The starting design is an 88-residue helical minibinder that lies against a largely helical, nonpolar patch of its target, a family IB HAD hydrolase from Acetobacteraceae.

Target sequence: MRVAVFDLDGTISHRDLFLVFLMEATRRLGPARPMRTALLPLHTLRYGLRRTTNAALKAAFLDAILCDRERSTLQEIAADFAERCLIREIKPAALRAIERHRQAGDGLVLASASFDLYVEPIAQRLGFDAAISTRVAWTADGRVTGALDGNNLRGAPKLEAVRELMDRRFREGQEFVAYSDHESDVPLLAAAGSAIAVDPTRKLRQEATRRGWAIVDWRAPERQFAGRRL

Starting binder: EEEEEEEEEEEERADALYERREFIELIVEVLKNSLKKEDAIKFMKKFAPQVKKIRDKVSDGELDDEMKEFLKIFLEIFEEEVEKEEEE

Co-folded model of the target and the binder:
């Protein structure tokens, strides 16, 4: 038995799901903090001019749109969102890879820098055994804050979280195979027994070529294959 | 080899621009759901010229091509939304 560790955004999904989730939440709930919402154009401008970080921009959106919402409300929206993601956002080749591992009896782990709010229900619906994701912070009475609980699980922090899960749940010296599209996951990929670069960014493609990691194209093959068969 | 690197750079830029367009479109969506329609349009009409002034005040040497394209997309989306709402 092996363990397969997958990144979500750009690896399993066609695109970054953070924006898609927040658009759904905005449509359903409106913003949590209207005055903070009026500042989002400024935050976005600063991001585009490289005066702030991607994490800071995401935190500003979290604060403006989701802050102070109840856990049950957000869980319901995230569950609906996860169901739509399976239909609209997941690469067919990713589903086949997940199923291949499941049929082989491999452990399935989703490891994402994206927020637990929607990563967890997506992992559940895809049949993952565990999900590791960036956590949003909650108040004692179960309301979201505009802050993260702990580290953004990107790069080395993601690898450390995966190792902690492996020690807790898969204690053997079993190898894991890792799938990712982005160079921020090089620490995870380098620690894996097998590393697969999925639709990689230019930087990850260069690293994968240099290290001899497999490179796969999950975006286009089904359309071309289907055209040739029929 | 050099041609292959240029193609990869173009693909990376296209992905980055797509993400920035979605972010800006999210901003418009959020504004329209956060404010009364009239107030959202009024804000966008006031904000877009300020972005243009910022672009013009920053020296050309301080803005790379990606930043310039981002500002272009930002203004395009905000101005298109104002025009659309005024026709209604």
């Amino acid at each position: 038995m092996r363990v397969a560790v997958f990144d979500l955004d750009g690896t399993i999904s066609h695109r970054d799901l953070f924006l898609v989730f927040l658009m759904e939440a905005t449509r359903r709930l409106g913003p949590a903090r209207p005055m903070r919402t009026a500042l989002l154009p400024l935050h976005t401008l600063r991001y585009g001019l490289r005066r702030t970080t991607n994490a800071a921009l995401k935190a500003a959106f979290l604060d403006a749109i989701l802050c102070d919402r109840e856990r049950s409300t957000l869980q319901e929206i995230a569950a609906d969102f996860a169901e739509r993601c399976l239909i609209r956002e997941i690469k067919p080749a990713a589903l086949r890879a997940i199923e291949r591992h499941r049929q082989a009896g491999d452990g399935l782990v989703l490891a994402s820098a994206s927020f637990d709010l929607y990563v967890e229900p997506i992992a559940q619906r895809l049949g993952f055994d565990a999900a590791i994701s960036t956590r949003v912070a909650w108040t004692a009475d179960g309301r979201v804050t505009g802050a993260l609980d702990g580290n953004n699980l990107r790069g080395a922090p993601k690898l450390e979280a995966v190792r902690e899960l492996m020690d807790r749940r898969f204690r053997e010296g079993q190898e894991f195979v890792a799938y990712s599209d982005h160079e921020s996951d090089v620490p995870l990929l380098a620690a894996a027994g097998s590393a697969i670069a999925v639709d990689p960014t230019r930087k990850l493609r260069q690293e994968a070529t240099r290290r001899g990691w497999a490179i796969v194209d999950w975006r286009a093959p089904e359309r071309q294959f289907a055209g040739r068969r029929l | 080899e050099e041609e292959e690197e240029e193609e990869e750079e173009e693909e990376e830029r296209a992905d980055a621009l797509y993400e920035r367009r979605e972010f800006i479109e999210l901003i418009v969506e959020v504004l329209k759901n956060s404010l009364k329609k009239e107030d959202a349009i009024k804000f966008m009409k006031k904000f877009a010229p300020q972005v243009k002034k910022i672009r013009d005040k920053v020296s050309d040497g301080e803005l790379d091509d990606e930043m310039k394209e981002f500002l272009k997309i930002f203004l395009e989306i905000f101005e298109e939304e104002v025009e659309k709402e005024e026709e209604e």

The binder's first helix sets Phe23, Leu26 and Ile27 against a surface that includes target Leu19, Thr44 and Phe61. Its second and third helices gather phenylalanines around target Pro41 and Leu45, while binder Asp64 and Glu66 form salt bridges with target Arg50. All structures and binding effects here come from computation rather than measurement. Each step makes one mutation in the running best binder.

## Step 1: Val30→Asn

Q: Up, down or flat: how does Val30→Asn affect predicted binding?

A: Sharply down. Val30, in the first helix, rests against target Thr37, whereas the asparagine variant has no reliable placement on the target. A polar amide probably pays to shed water here without finding good partners in return.

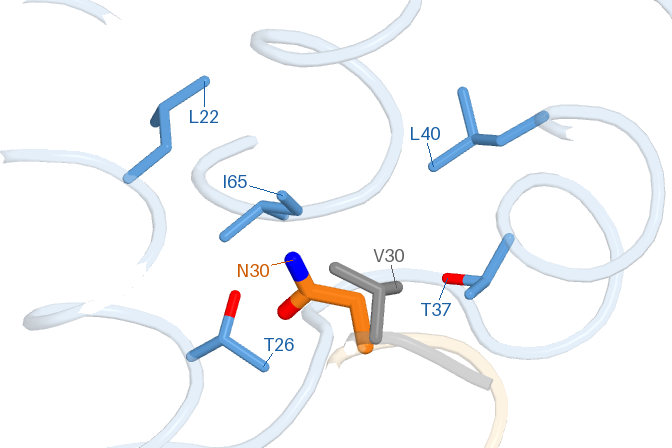
Val30→Asn laid onto the earlier pose, with the old side chain gray, the new one orange, and target residues including Thr26, Thr37 and Leu40 blue. In every panel, a dashed line is a polar contact in that particular model; some don't hold up in repeat predictions, and the text doesn't count them.

## Step 2: Ile27→Val

Q: If we swap in Ile27→Val, is the binder expected to hold on any differently?

A: Yes, it is predicted to hold on better. Valine, one carbon smaller, keeps this first-helix position against target Pro41, Thr44 and Phe61 but gives up Leu40. It may fit the space more comfortably, though the contacts alone do not explain the gain. This variant becomes the running best.

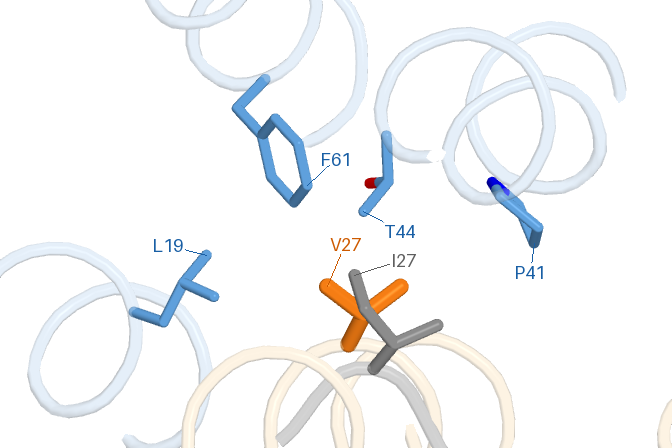
Ile27→Val near target Pro41, Thr44 and Phe61, with the old binder laid onto the new pose.

## Step 3: Val27→Gln

Q: What verdict would you give Val27→Gln?

A: Unfavourable; modelled binding goes down. Glutamine still meets target Pro41, Thr44 and Phe61 and adds a hydrogen bond to Thr44, but binder Val30 loses touch with target Ile65. The bond probably cannot repay the burial of a longer, polar side chain, and Val27 stays.

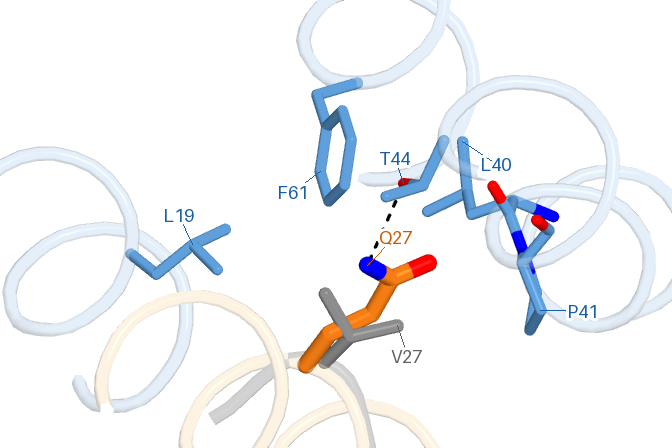
Val27→Gln among target Leu40, Pro41, Thr44 and Phe61.

## Step 4: Phe47→Trp

Q: Does Phe47→Trp send computed binding up or down, or leave it flat?

A: Down. Both rings reach from the second helix to target Pro41 and Leu42, and tryptophan also hydrogen-bonds to the backbone of target Ala38. Binder Ser34 and Leu35 gain contacts, but binder Phe43 comes off target Pro41, and binder Glu22 stops packing against target Arg15. The larger ring may disturb the aromatic cluster around the proline.

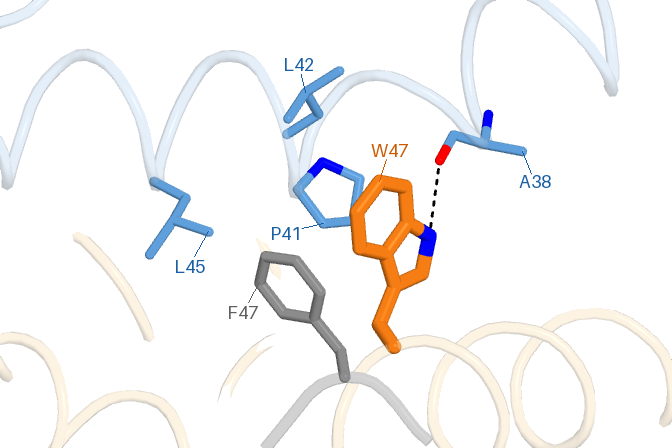
Phe47→Trp beside target Ala38, Pro41, Leu42 and Leu45.

## Step 5: Leu26→Val

Q: With Leu26→Val in place, does the binder's grip change?

A: Not really; the prediction is much as before. The shorter side chain still reaches target Leu19 and Met23 from the first helix. Nearby gains and losses may cancel: binder Phe23 picks up target Phe61, for example, while binder Val30 loses target Met23. The running best keeps leucine.

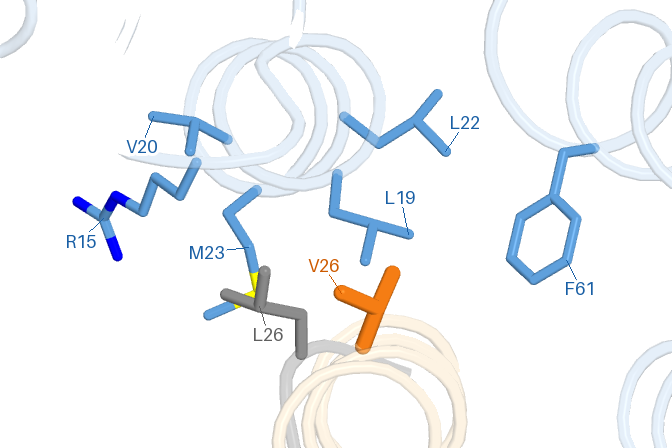
Leu26→Val near target Leu19, Met23 and Phe61.

## Step 6: Glu12→Ile

Q: How would you judge Glu12→Ile for binding?

A: Neutral; predicted binding is flat. In the running best, Glu12 of the first helix forms a salt bridge with target Arg205, away from the main patch. Isoleucine trades this for contact with target Arg202, suggesting that the bridge is dispensable. The mutation is not kept.

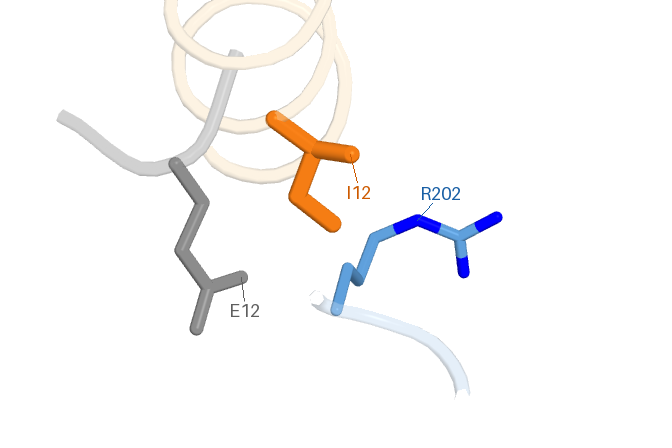
Glu12→Ile beside target Arg202, with the old binder laid onto the new pose.

## Step 7: Phe70→Arg

Q: Up, down or flat: what does Phe70→Arg do to modelled binding?

A: Far down. Phe70, in the third helix, covers target Thr44, Leu45 and Gly48, and with arginine no convincing complex emerges. Glycine's lack of a side chain leaves room for a flat ring to lie against a helix, a role that a flexible, charged side chain probably fills poorly.

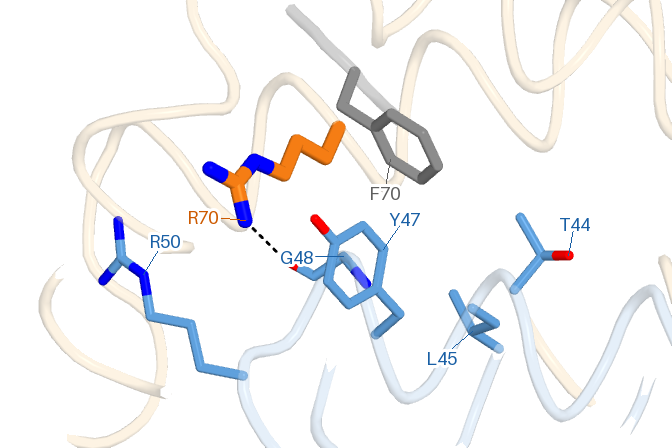
Phe70→Arg with target Thr44, Leu45, Gly48 and Arg50.

## Step 8: Glu12→Tyr

Q: If we swap in Glu12→Tyr, does the binder hold on any differently?

A: Not really; its computed hold is about the same. The salt bridge to target Arg205 gives way to packing against target Thr201 and Arg202, with hydrogen bonds to their backbone. Such outlying bonds may be little better than bonds to water. Glu12 remains.

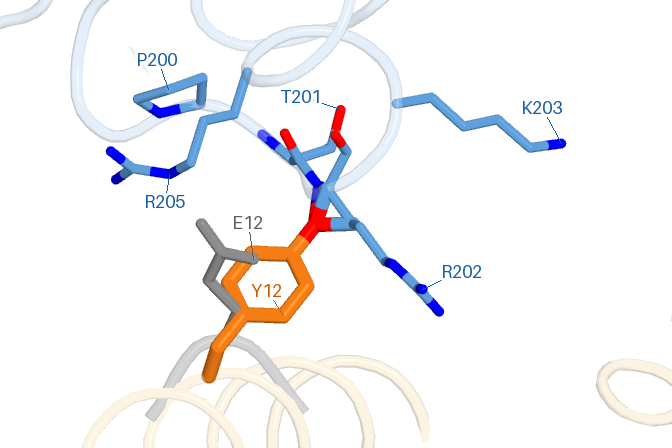
Glu12→Tyr near target Thr201, Arg202 and Arg205.

## Step 9: Phe70→Met

Q: What is your verdict on Phe70→Met?

A: Strongly unfavourable; predicted binding falls steeply. The ring that lies over target Thr44, Leu45 and Gly48 is gone, and the binder's position becomes uncertain. Since methionine is nonpolar and fares badly just as arginine does, this site seems to need the ring's shape as well as its hydrophobicity.

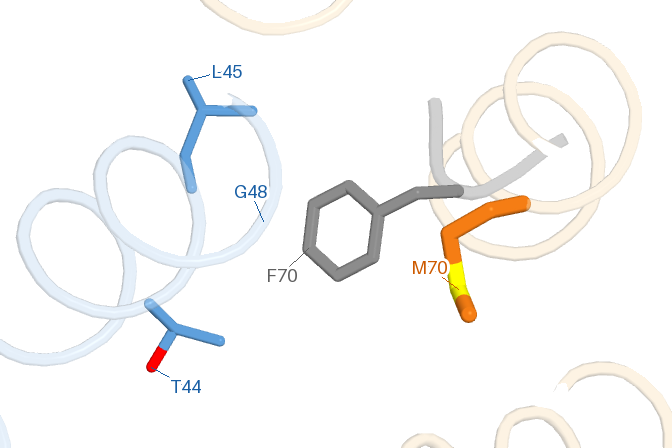
Phe70→Met laid onto the earlier pose, beside target Thr44, Leu45 and Gly48.

## Step 10: Leu31→Arg

Q: Is computed binding up, down or flat after Leu31→Arg?

A: Down, by a large margin. Leu31, in the first helix, only grazes target Thr37, Ala38 and Pro41. The variant docks differently, with arginine lying against target Phe18, forming a salt bridge to Asp16 and making a backbone hydrogen bond to His182. The original site may be unable to house a long, charged group, and new contacts elsewhere do not make up for that.

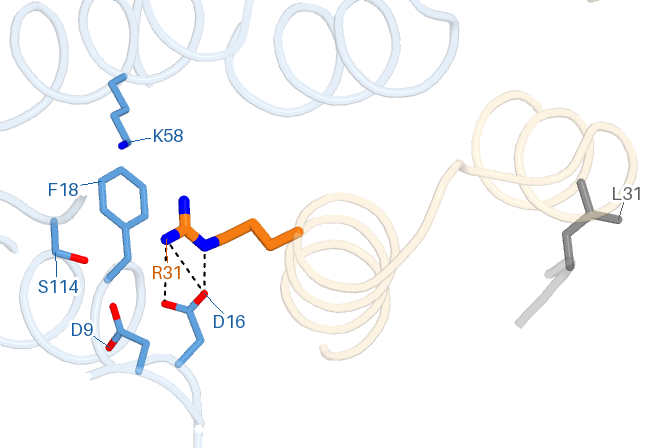
Leu31→Arg near target Asp16 and Phe18, with the old binder laid onto the new pose.

## Step 11: Phe78→Tyr

Q: Does swapping in Phe78→Tyr alter the binder's hold?

A: Yes, it is predicted to loosen. Either ring touches target Pro41 from the third helix, though binder Glu22 loses its packing against target Arg15. The added hydroxyl may be awkward in this nonpolar cluster, but the contacts offer no clear cause.

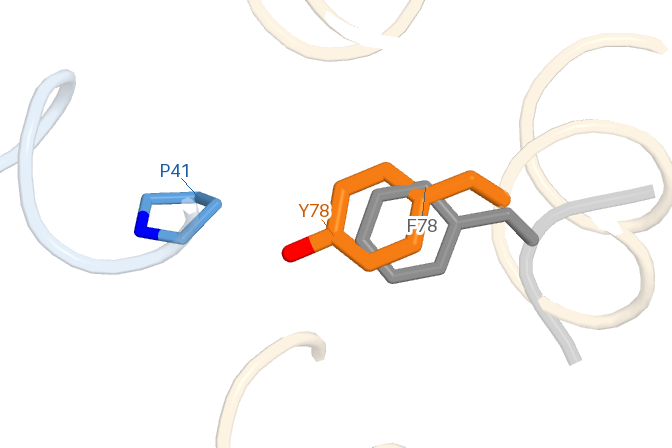
Phe78→Tyr beside target Pro41.

## Step 12: Glu12→Asp

Q: What verdict does Glu12→Asp earn?

A: Neutral; modelled binding barely moves. The shorter acid loses the bridge to target Arg205 and finds no lasting partner, and binder Glu22 again comes off target Arg15. With isoleucine, tyrosine and aspartate all tolerated, position 12 appears to contribute little. The running best is unchanged.

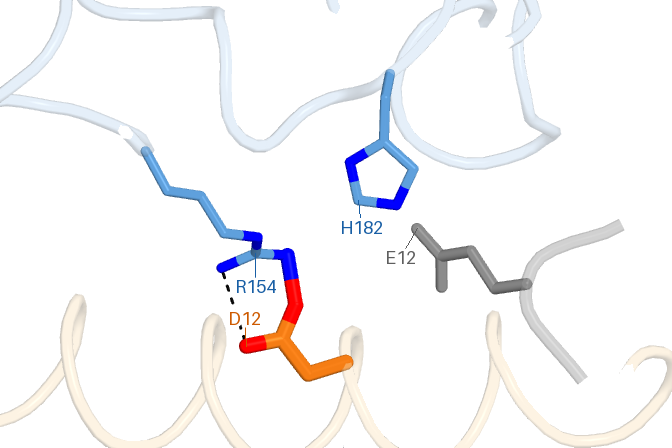
Glu12→Asp with target Arg154 and His182, the old binder laid onto the new pose.

## Step 13: Arg13→Asp

Q: Up, down or flat: where does Arg13→Asp take predicted binding?

A: Flat. Arg13, in the first helix, merely brushes target Arg202, and reversing its charge creates a salt bridge there. The attraction may be offset by the cost of drawing both charges away from water. The mutation is not carried forward.

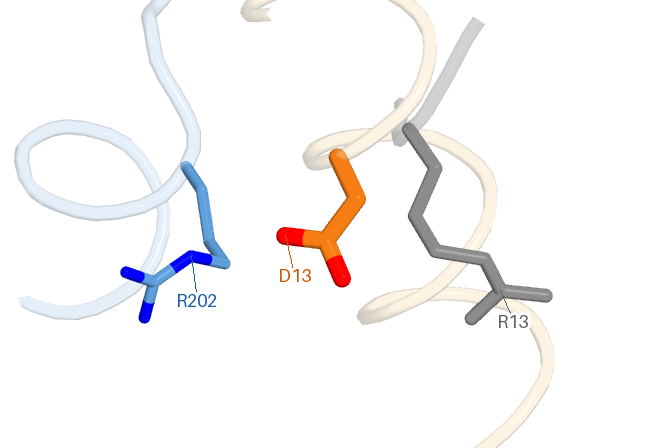
Arg13→Asp beside target Arg202.

## Step 14: Met67→Gln

Q: If we introduce Met67→Gln, does the binder grip any differently?

A: Not really; the modelled grip is similar. Glutamine keeps this third-helix position against target Leu49 and Arg50 and adds a hydrogen bond to the Leu49 backbone, while binder Glu22 loses its packing with target Arg15. A side chain of similar length seems to suffice. Met67 stays.

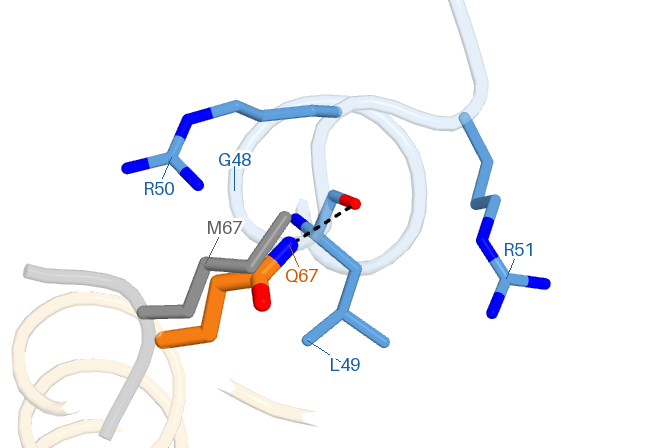
Met67→Gln near target Leu49 and Arg50.

## Step 15: Phe23→Tyr

Q: What verdict would you give Phe23→Tyr?

A: Favourable; predicted binding goes up. Phe23, in the first helix, touches target Leu19, Thr44 and Leu57. Tyrosine keeps Leu19 and Leu57, exchanges Thr44 for Tyr47 and Phe61, and hydrogen-bonds to target Asn54.

The pose also shifts: binder Leu26 moves from target Leu19 to Leu22 and Phe61, and binder Glu19 approaches the like-charged target Asp16. The gain plausibly comes from giving the hydroxyl a partner while preserving ring packing, though the shift may contribute. This variant, carrying Val27 and Tyr23, becomes the running best.

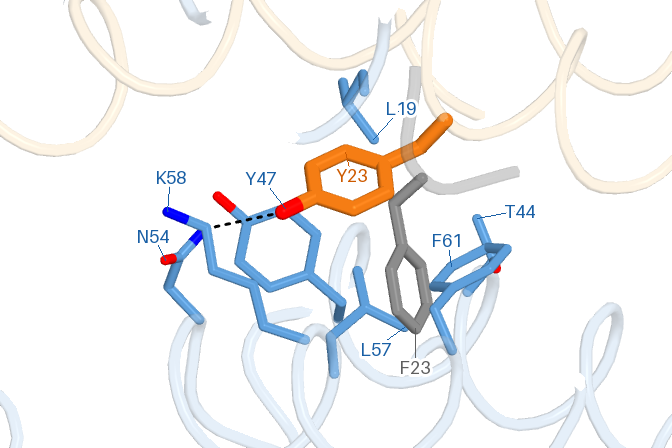
Phe23→Tyr among target Leu19, Tyr47, Asn54, Leu57 and Phe61, with the old binder laid onto the new pose.

## Step 16: Met67→Gln

Q: On the new running best, is computed binding up, down or flat with Met67→Gln?

A: Flat again. Glutamine preserves methionine's contacts with target Leu49 and Arg50 and bonds to the Leu49 backbone, while binder Glu12 gains contact with target Arg202. The shifted pose appears to leave this position just as tolerant, and methionine is retained.

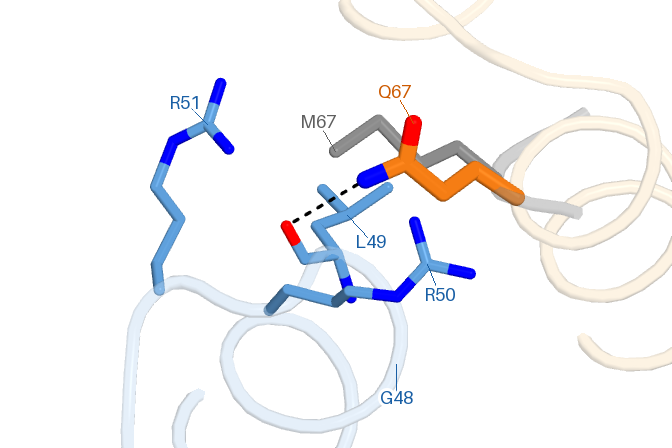
Met67→Gln beside target Gly48, Leu49, Arg50 and Arg51.

## Step 17: Val30→Ala

Q: With Val30→Ala swapped in, does the binder's hold change?

A: Not really; it is predicted to hold about as well. Val30 now touches target Thr26, Thr37, Leu40 and Ile65, of which alanine keeps only Thr37. A hydrogen bond to the backbone of target Ala32 passes from binder Ser34 to Asn33. Set beside the asparagine result, this suggests that staying small and nonpolar matters more than filling the site. Val30 is kept.

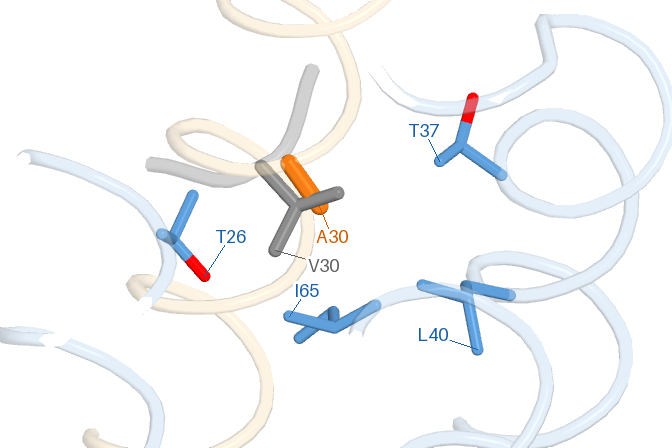
Val30→Ala among target Thr26, Thr37, Leu40 and Ile65.

## Step 18: Leu31→Gln

Q: How would you judge Leu31→Gln for binding?

A: Strongly unfavourable; computed binding drops a long way. Leu31 rests against target Thr37, and the glutamine variant cannot be placed with any certainty. Charged and neutral polar replacements both fare badly, so hydrophobicity seems important. Leucine's modest target contact does not explain so large an effect; it may also brace the binder's own helices.

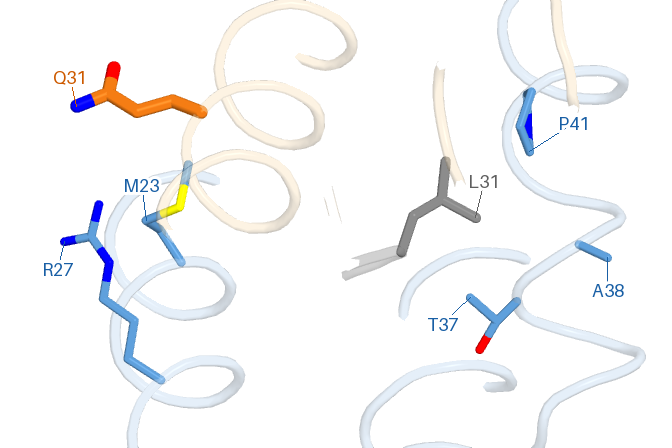
Leu31→Gln laid onto the earlier pose, near target Thr37, Ala38 and Pro41.

## The final design

The overall best combines Ile27→Val and Phe23→Tyr. It is predicted to bind far better than the starting design, with a confidently modelled interface.

Final binder: EEEEEEEEEEEERADALYERREYIELVVEVLKNSLKKEDAIKFMKKFAPQVKKIRDKVSDGELDDEMKEFLKIFLEIFEEEVEKEEEE

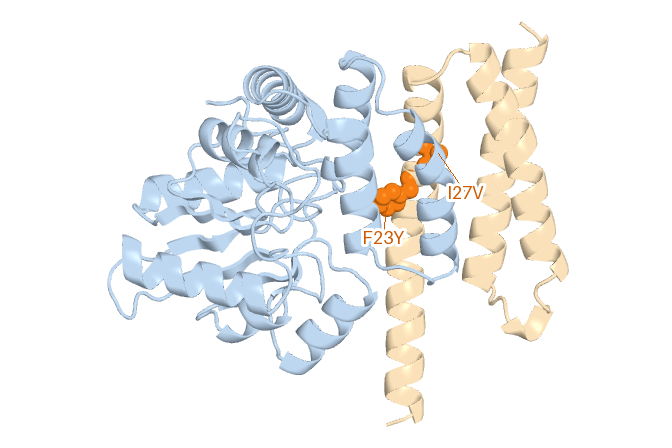
The whole final complex, with the target pale blue, the binder pale orange, and the side chains from Phe23→Tyr and Ile27→Val as orange spheres.

## What this target wants

The predictions favour a closely fitted, nonpolar binder face over target Pro41, Thr44, Leu45 and Phe61. On the binder's first helix, they prefer tyrosine at 23, within reach of target Asn54, and compact valine at 27. Position 30 suits a small nonpolar residue, 31 is best left as leucine, and 26 accepts leucine or valine. On the other helices they favour phenylalanine at 47 and 78, around target Pro41, and especially at 70, over target Gly48.

Binder positions 12, 13 and 67 tolerate the replacements tried, but new hydrogen bonds or salt bridges there bring no clear predicted gain. The changes to avoid are polar or charged side chains at 27, 30 and 31, loss of the ring at 70, and enlarged rings at 47 or 78. An added polar group accompanies better predicted binding only at 23, where it finds a partner and the ring stays packed.